A cysteine on a loop, next to a stretch of beta strands, marks this site on a DUF1652 domain-containing protein from Pseudomonas. The binder is a nanobody of 119 residues. All structures and binding effects here come from model predictions, and none is an experimental finding.

Target sequence: MDMLIKQLKTVTAGRYHIVTETSPEGLQVDCLDLQCNLVATRRLTAAQLQNKILMTAVYADLKGTLGY

Starting nanobody: ELQLVESGGGLVQAGGSLTVSCAASGDVSKIILMGWSRQAPGKERELVAVILDDGSTDYADTVKGRFTISRDNAKNTLYLQMNSLKPEDTAMYYCAAIYYRYGRLTRHWGQGTQVTVSG

At the start, that cysteine, target C36, is in contact with binder L33, I98 and R107. On the strands, binder I32, L52, Y100 and L105 lie over a surface that includes target H17, V19 and D30. Each step makes an edit to the nanobody and compares the result with the working design, the best one so far.

Q: Is binding predicted to be tighter or looser after I32V?

A: Much tighter, the model says, and I32V enters the working design. This CDR1 residue rests against target V19 both before and after losing a methyl group. The gains appear elsewhere: binder L33 and D58 now touch target H17, and binder D54 forms a salt bridge with target K9. The smaller side chain may let neighbouring loops settle closer to the target.

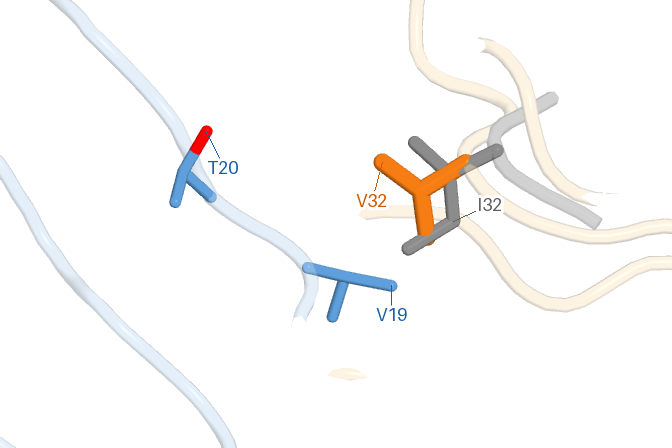
I32V is shown with the old side chain in gray, the new one in orange, and target V19 and T20 in blue. Throughout, dashed lines are the polar contacts of just the one model drawn; some don't hold up in repeat predictions, and the text doesn't count them.

Q: True or false: L33V would boost the binder's predicted affinity for the target.

A: True, predicted affinity goes up, and the edit is kept. In CDR1, leucine presses against target H17 and C36, whereas valine only grazes target V19, L32 and C36. Lighter contact does not itself explain the gain, though valine may relieve some crowding.

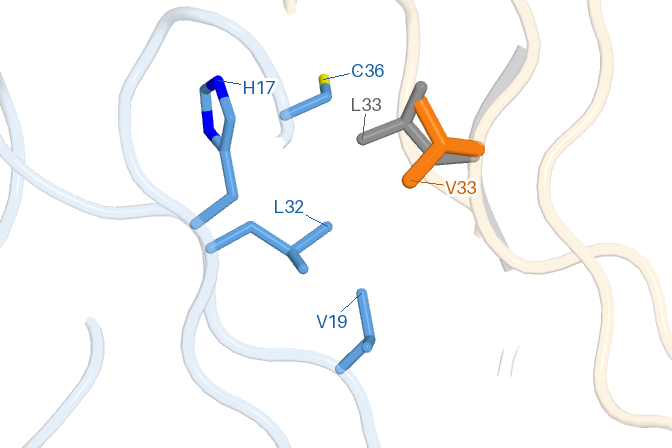
L33V is shown with target H17, V19, L32 and C36.

Q: Should I expect G103Y to boost binding?

A: No, expect a decline, so glycine stays. Its backbone, in CDR3, makes a hydrogen bond to target Q28. Tyrosine gives that up and leans on target R43, while binder Y100 also loses touch with target Q28. The new ring contact apparently fails to repay those losses.

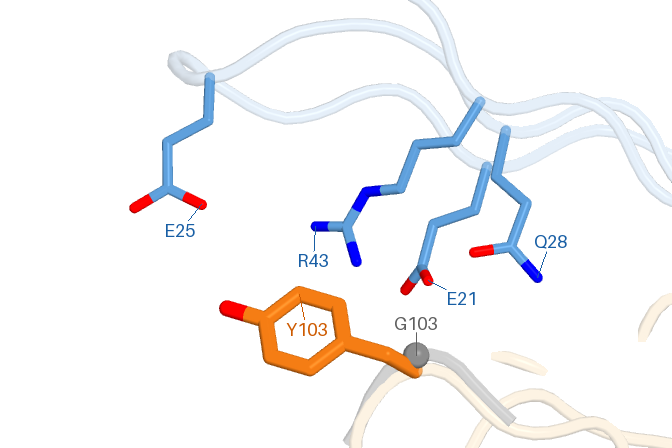
G103Y appears beside target E21, E25, Q28 and R43.

Q: Is modelled binding to the target enhanced by Y99R?

A: Yes, it is predicted to be enhanced, and Y99R joins I32V and L33V in the working design. Neither tyrosine nor arginine at this CDR3 position keeps a steady contact with the target. Next door, however, binder Y100 gains packing against target V19, which suggests an indirect effect on how the loop sits.

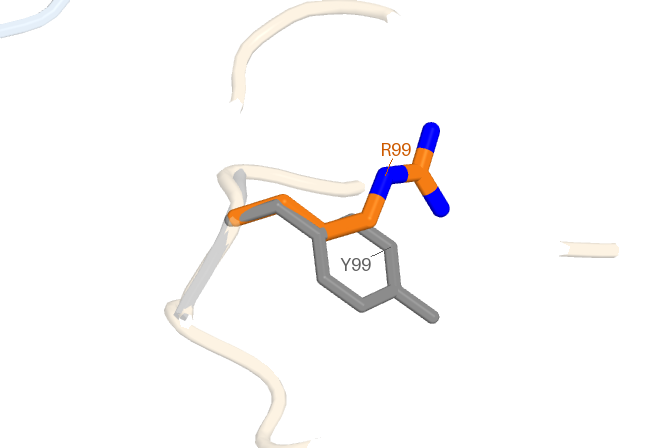
Y99R is shown with no target residue near enough to draw.

Q: Does Y100N favour binding or disfavour it?

A: It strongly disfavours predicted binding and is dropped. Binder Y100, in CDR3, lies across target V19, T20, E21, Q28 and D30, with hydrogen bonds to D30 and the backbone of V19. With asparagine, the model cannot place the nanobody reliably. A short amide probably cannot cover the strand surface that the tyrosine spans.

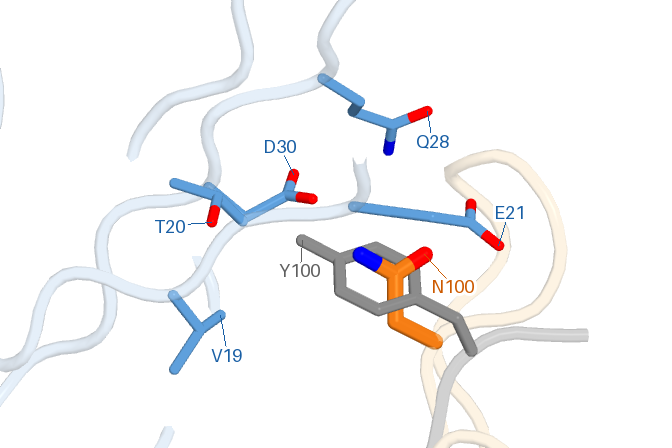
Y100N is laid onto the working design's pose, with target V19, T20, E21, Q28 and D30.

Q: Tighter or looser predicted binding after K30L?

A: Far looser in the model, so lysine remains. Binder K30, in CDR1, forms a salt bridge with target E21. The leucine variant has no dependable pose to inspect, but losing the positive charge opposite that glutamate is a likely cause.

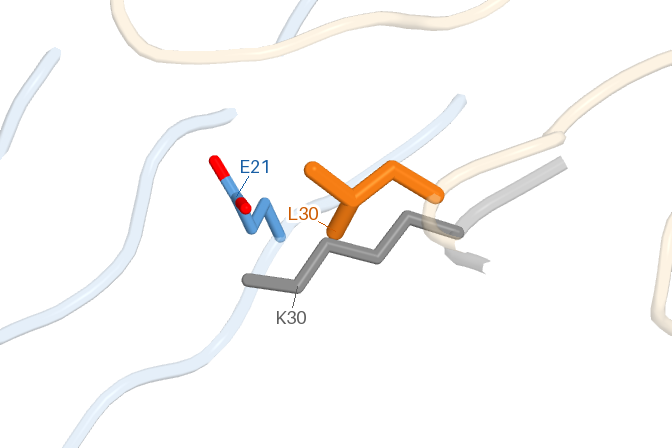
K30L is overlaid on the working design's pose beside target E21.

Q: True or false: I98Y would raise the computed affinity.

A: False; computed affinity goes down, and isoleucine stays. Either side chain at this CDR3 position touches target C36. With tyrosine, though, binder R107 loses its hydrogen bond to the backbone of that cysteine, and binder L105 shifts from target D30 to target L32. The bulkier ring seems to displace its neighbours.

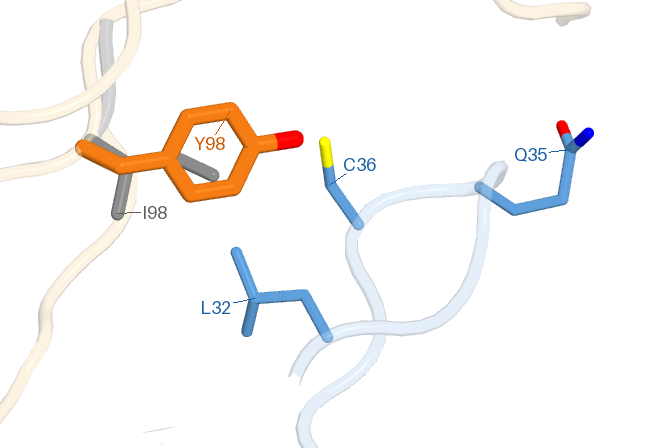
I98Y is shown with target L32, Q35 and C36.

Q: Should I expect stronger binding from Y100R?

A: No, expect a steep decline; the edit is not kept. Arginine touches target E21 and forms salt bridges with target E21 and D30, which looks attractive on an acidic patch. Yet it lacks the tyrosine's hydrogen bond to the target V19 backbone and most of its packing. Matching charge appears to be a poor substitute for matching shape here.

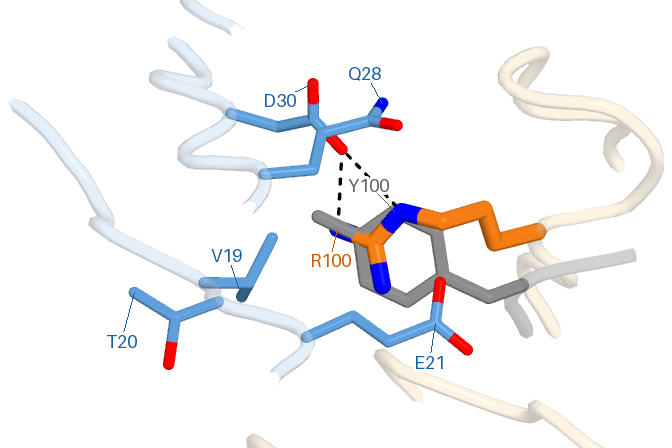
Y100R appears among target V19, T20, E21, Q28 and D30.

Q: Is predicted binding enhanced in the I98F variant?

A: No, the model has it diminished, and the working design is unchanged. Phenylalanine keeps the contact with target C36, which binder L47 in the framework now reaches too. But binder L105 again trades target D30 for target L32. Since both aromatic edits produce this shift, the ring is a likelier cause than the tyrosine hydroxyl.

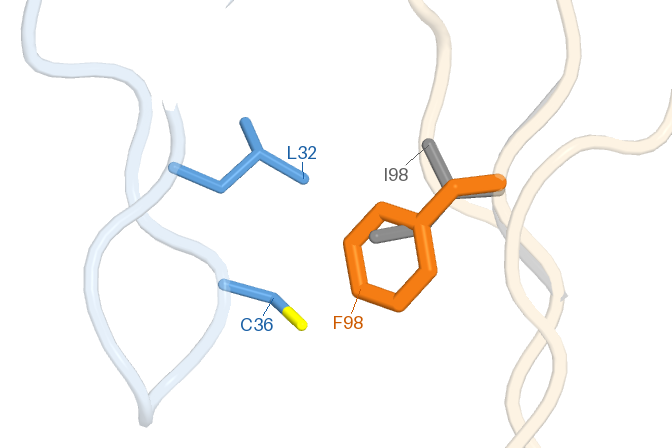
I98F is shown beside target L32 and C36.

Q: Does the model favour or disfavour binding with R107S?

A: It disfavours it heavily, so arginine is retained. Binder R107, in CDR3, donates a hydrogen bond to the backbone of target C36. The serine variant yields no trustworthy complex. Serine can form hydrogen bonds too, but is probably too short to reach the target loop.

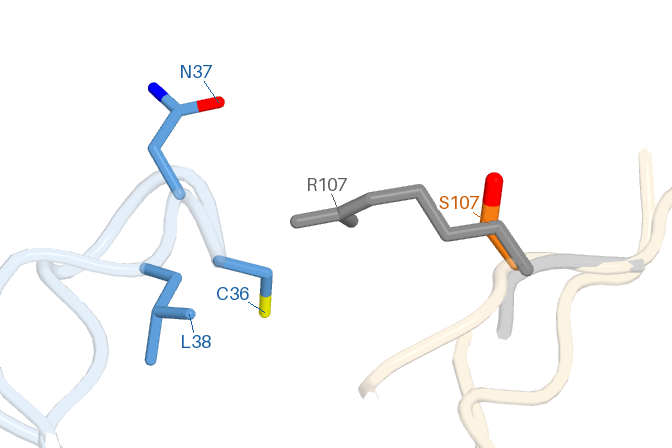
R107S is laid onto the working design's pose, with target C36, N37 and L38.

Q: After L52Y, is modelled binding tighter or looser?

A: Much looser, by prediction, and the edit is set aside. Leucine in CDR2 sits against target H17, while the tyrosine variant cannot be positioned with confidence. A larger, rigid ring may not fit the space against this strand.

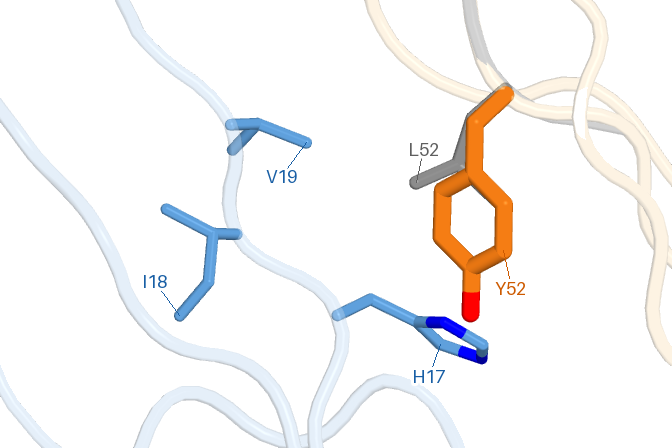
L52Y is overlaid on the working design's pose near target H17, I18 and V19.

Q: True or false: Y100H would boost predicted affinity.

A: False; predicted affinity falls sharply, and tyrosine stays. Histidine preserves the hydrogen bond to target D30 and still touches target E21 and Q28, while binder K30 adds packing against E21. Gone are the bond to the target V19 backbone and the packing with target V19, T20 and D30. The smaller ring seems to do only part of the job.

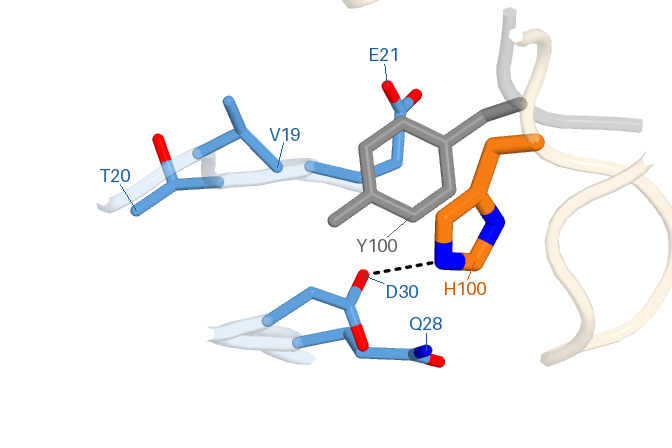
Y100H is shown with target V19, T20, E21, Q28 and D30.

Q: Should I expect R107G to improve binding?

A: No, expect a large drop, so this step changes nothing in the working design. Glycine has no side chain to replace arginine's hydrogen bond to the target C36 backbone, and the variant's placement is uncertain. Together with the serine result, this suggests that the position needs arginine's reach, its charge, or both.

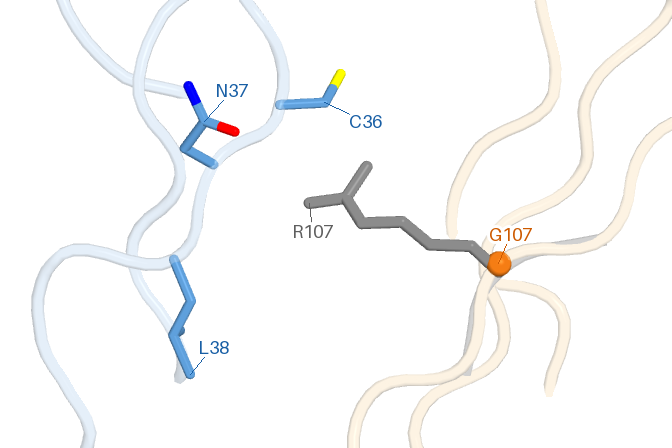
R107G is superimposed on the working design's pose, with target C36, N37 and L38.

Q: Is binding to the target expected to be enhanced by V50E?

A: No, it is expected to be greatly diminished, and valine remains. This CDR2 residue only brushes target H17 and C36, yet with glutamate the model finds no convincing arrangement. Such light contacts explain little. One possibility is that the edit buries a negative charge with nothing to balance it.

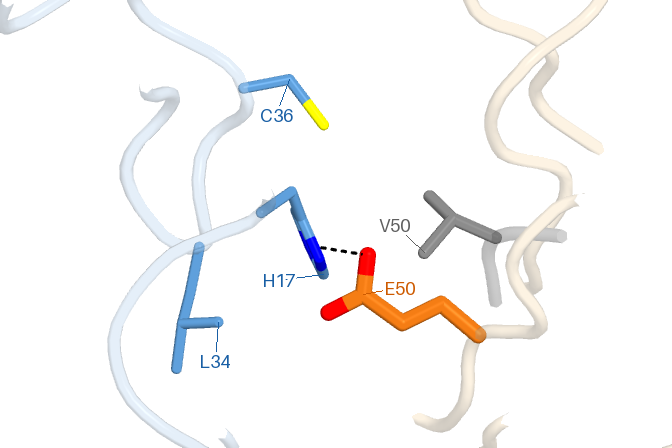
V50E appears with target H17, L34 and C36.

Q: Does K30N favour predicted binding or disfavour it?

A: It disfavours it strongly in the model and is discarded. Asparagine is polar, but it is short and neutral, so it cannot reproduce lysine's salt bridge to target E21. No reliable pose emerges. With leucine and asparagine both faring badly, the charge pair looks like the important feature.

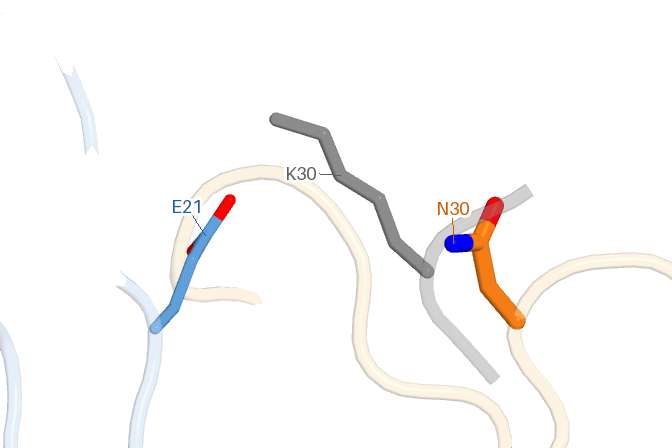
K30N is shown beside target E21.

Q: Tighter or looser computed binding after Y100W?

A: Far looser, as computed, so tyrosine is kept. Its packing across the target strands and its hydrogen bonds to target V19 and D30 give way to a complex the model cannot settle. Tryptophan is aromatic and can donate a hydrogen bond, but its larger ring and differently placed donor probably do not match this surface.

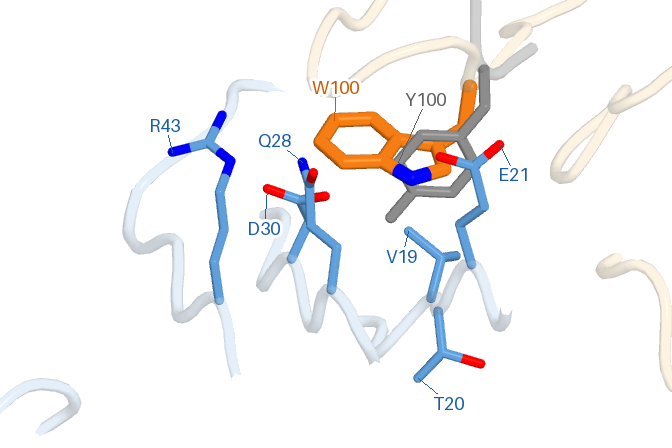
Y100W is laid onto the working design's pose, with target V19, T20, E21, Q28, D30 and R43.

Q: True or false: G103R would increase modelled affinity.

A: False; modelled affinity stays about level, and the working design keeps glycine. At this step the glycine backbone makes hydrogen bonds to target Q28 and R43. Arginine preserves both, though it brings a positive charge close to that of target R43. The contrast with G103Y suggests that a side chain is tolerated here if the backbone bonding survives.

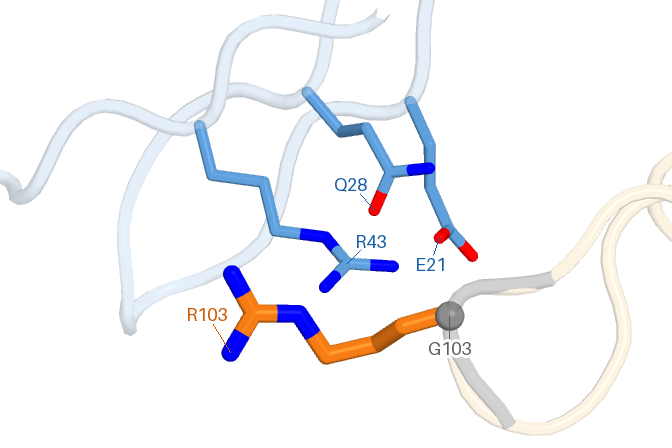
G103R is shown with target E21, Q28 and R43.

Q: Should I expect a boost in binding from V32L?

A: No, expect a severe decline, so valine stays. Binder V32 nestles against target V19, whereas the leucine variant has no credible placement. Valine now ranks far above both isoleucine and leucine, which points to a tight space where even one extra carbon is costly.

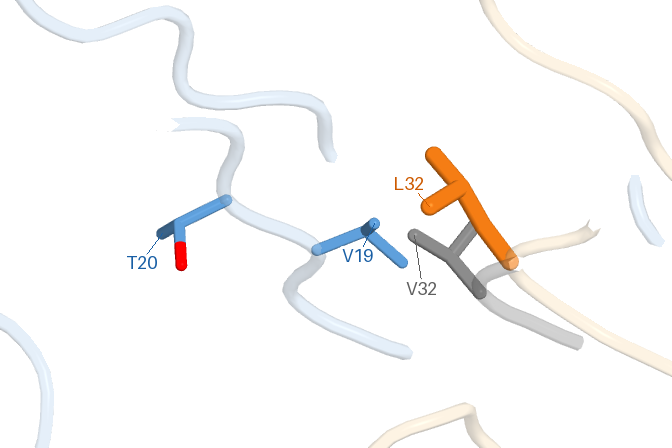
V32L appears beside target V19 and T20.

Q: Is predicted binding enhanced by the Y100F variant?

A: No, it is predicted to be much diminished, and the edit is left out. Phenylalanine lacks only the hydroxyl of the tyrosine, a residue that hydrogen bonds to target D30 and the target V19 backbone. Even so, the model loses confidence in the pose. The ring alone appears insufficient, with the hydroxyl probably anchoring it on this partly polar surface.

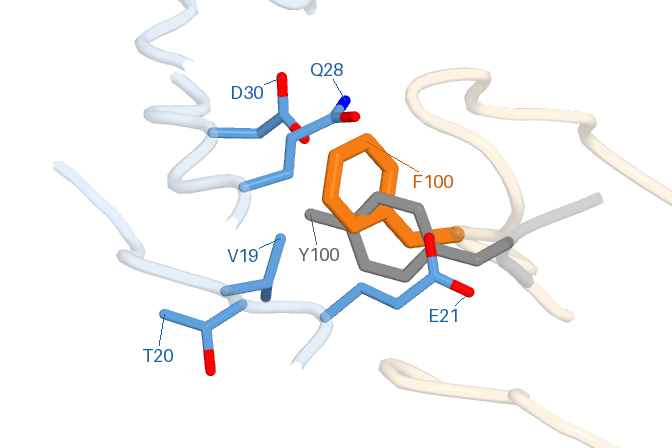
Y100F is overlaid on the working design's pose, with target V19, T20, E21, Q28 and D30.

The best design in the series is I32V+L33V+Y99R. It ranks far above the start in predicted binding, and its interface is modelled with confidence.

Final nanobody: ELQLVESGGGLVQAGGSLTVSCAASGDVSKIVVMGWSRQAPGKERELVAVILDDGSTDYADTVKGRFTISRDNAKNTLYLQMNSLKPEDTAMYYCAAIRYRYGRLTRHWGQGTQVTVSG

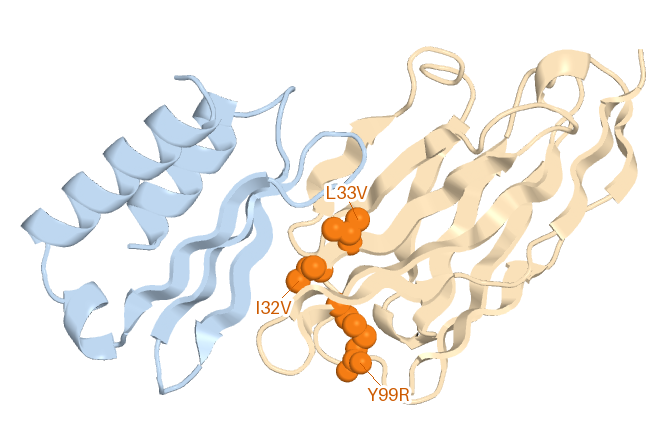
The whole final complex shows the target in pale blue and the binder in pale orange, with the side chains of I32V+L33V+Y99R as orange spheres.

The predictions favour a binder that lays tyrosine 100 across the target's strands, with hydrogen bonds to target D30 and the backbone of target V19. They also favour lysine at binder position 30, paired with target E21, and arginine at 107, reaching the backbone of target C36. Around these, modest aliphatic side chains do best: valine at binder positions 32, 33 and 50, leucine at 52 against target H17, and isoleucine at 98 against target C36. Arginine is preferred to tyrosine at binder position 99, apparently indirectly, and glycine suffices at 103. Binder L47, D54, D58 and L105 also meet the target, but no step tests them.

The edits the predictions advise against are extra bulk at binder positions 32 and 33, aromatic rings at 52, 98 or 103, a glutamate at 50, and loss of the long basic side chains at 30 and 107. At position 100, every replacement tried is predicted to bind far worse, even those that most resemble tyrosine.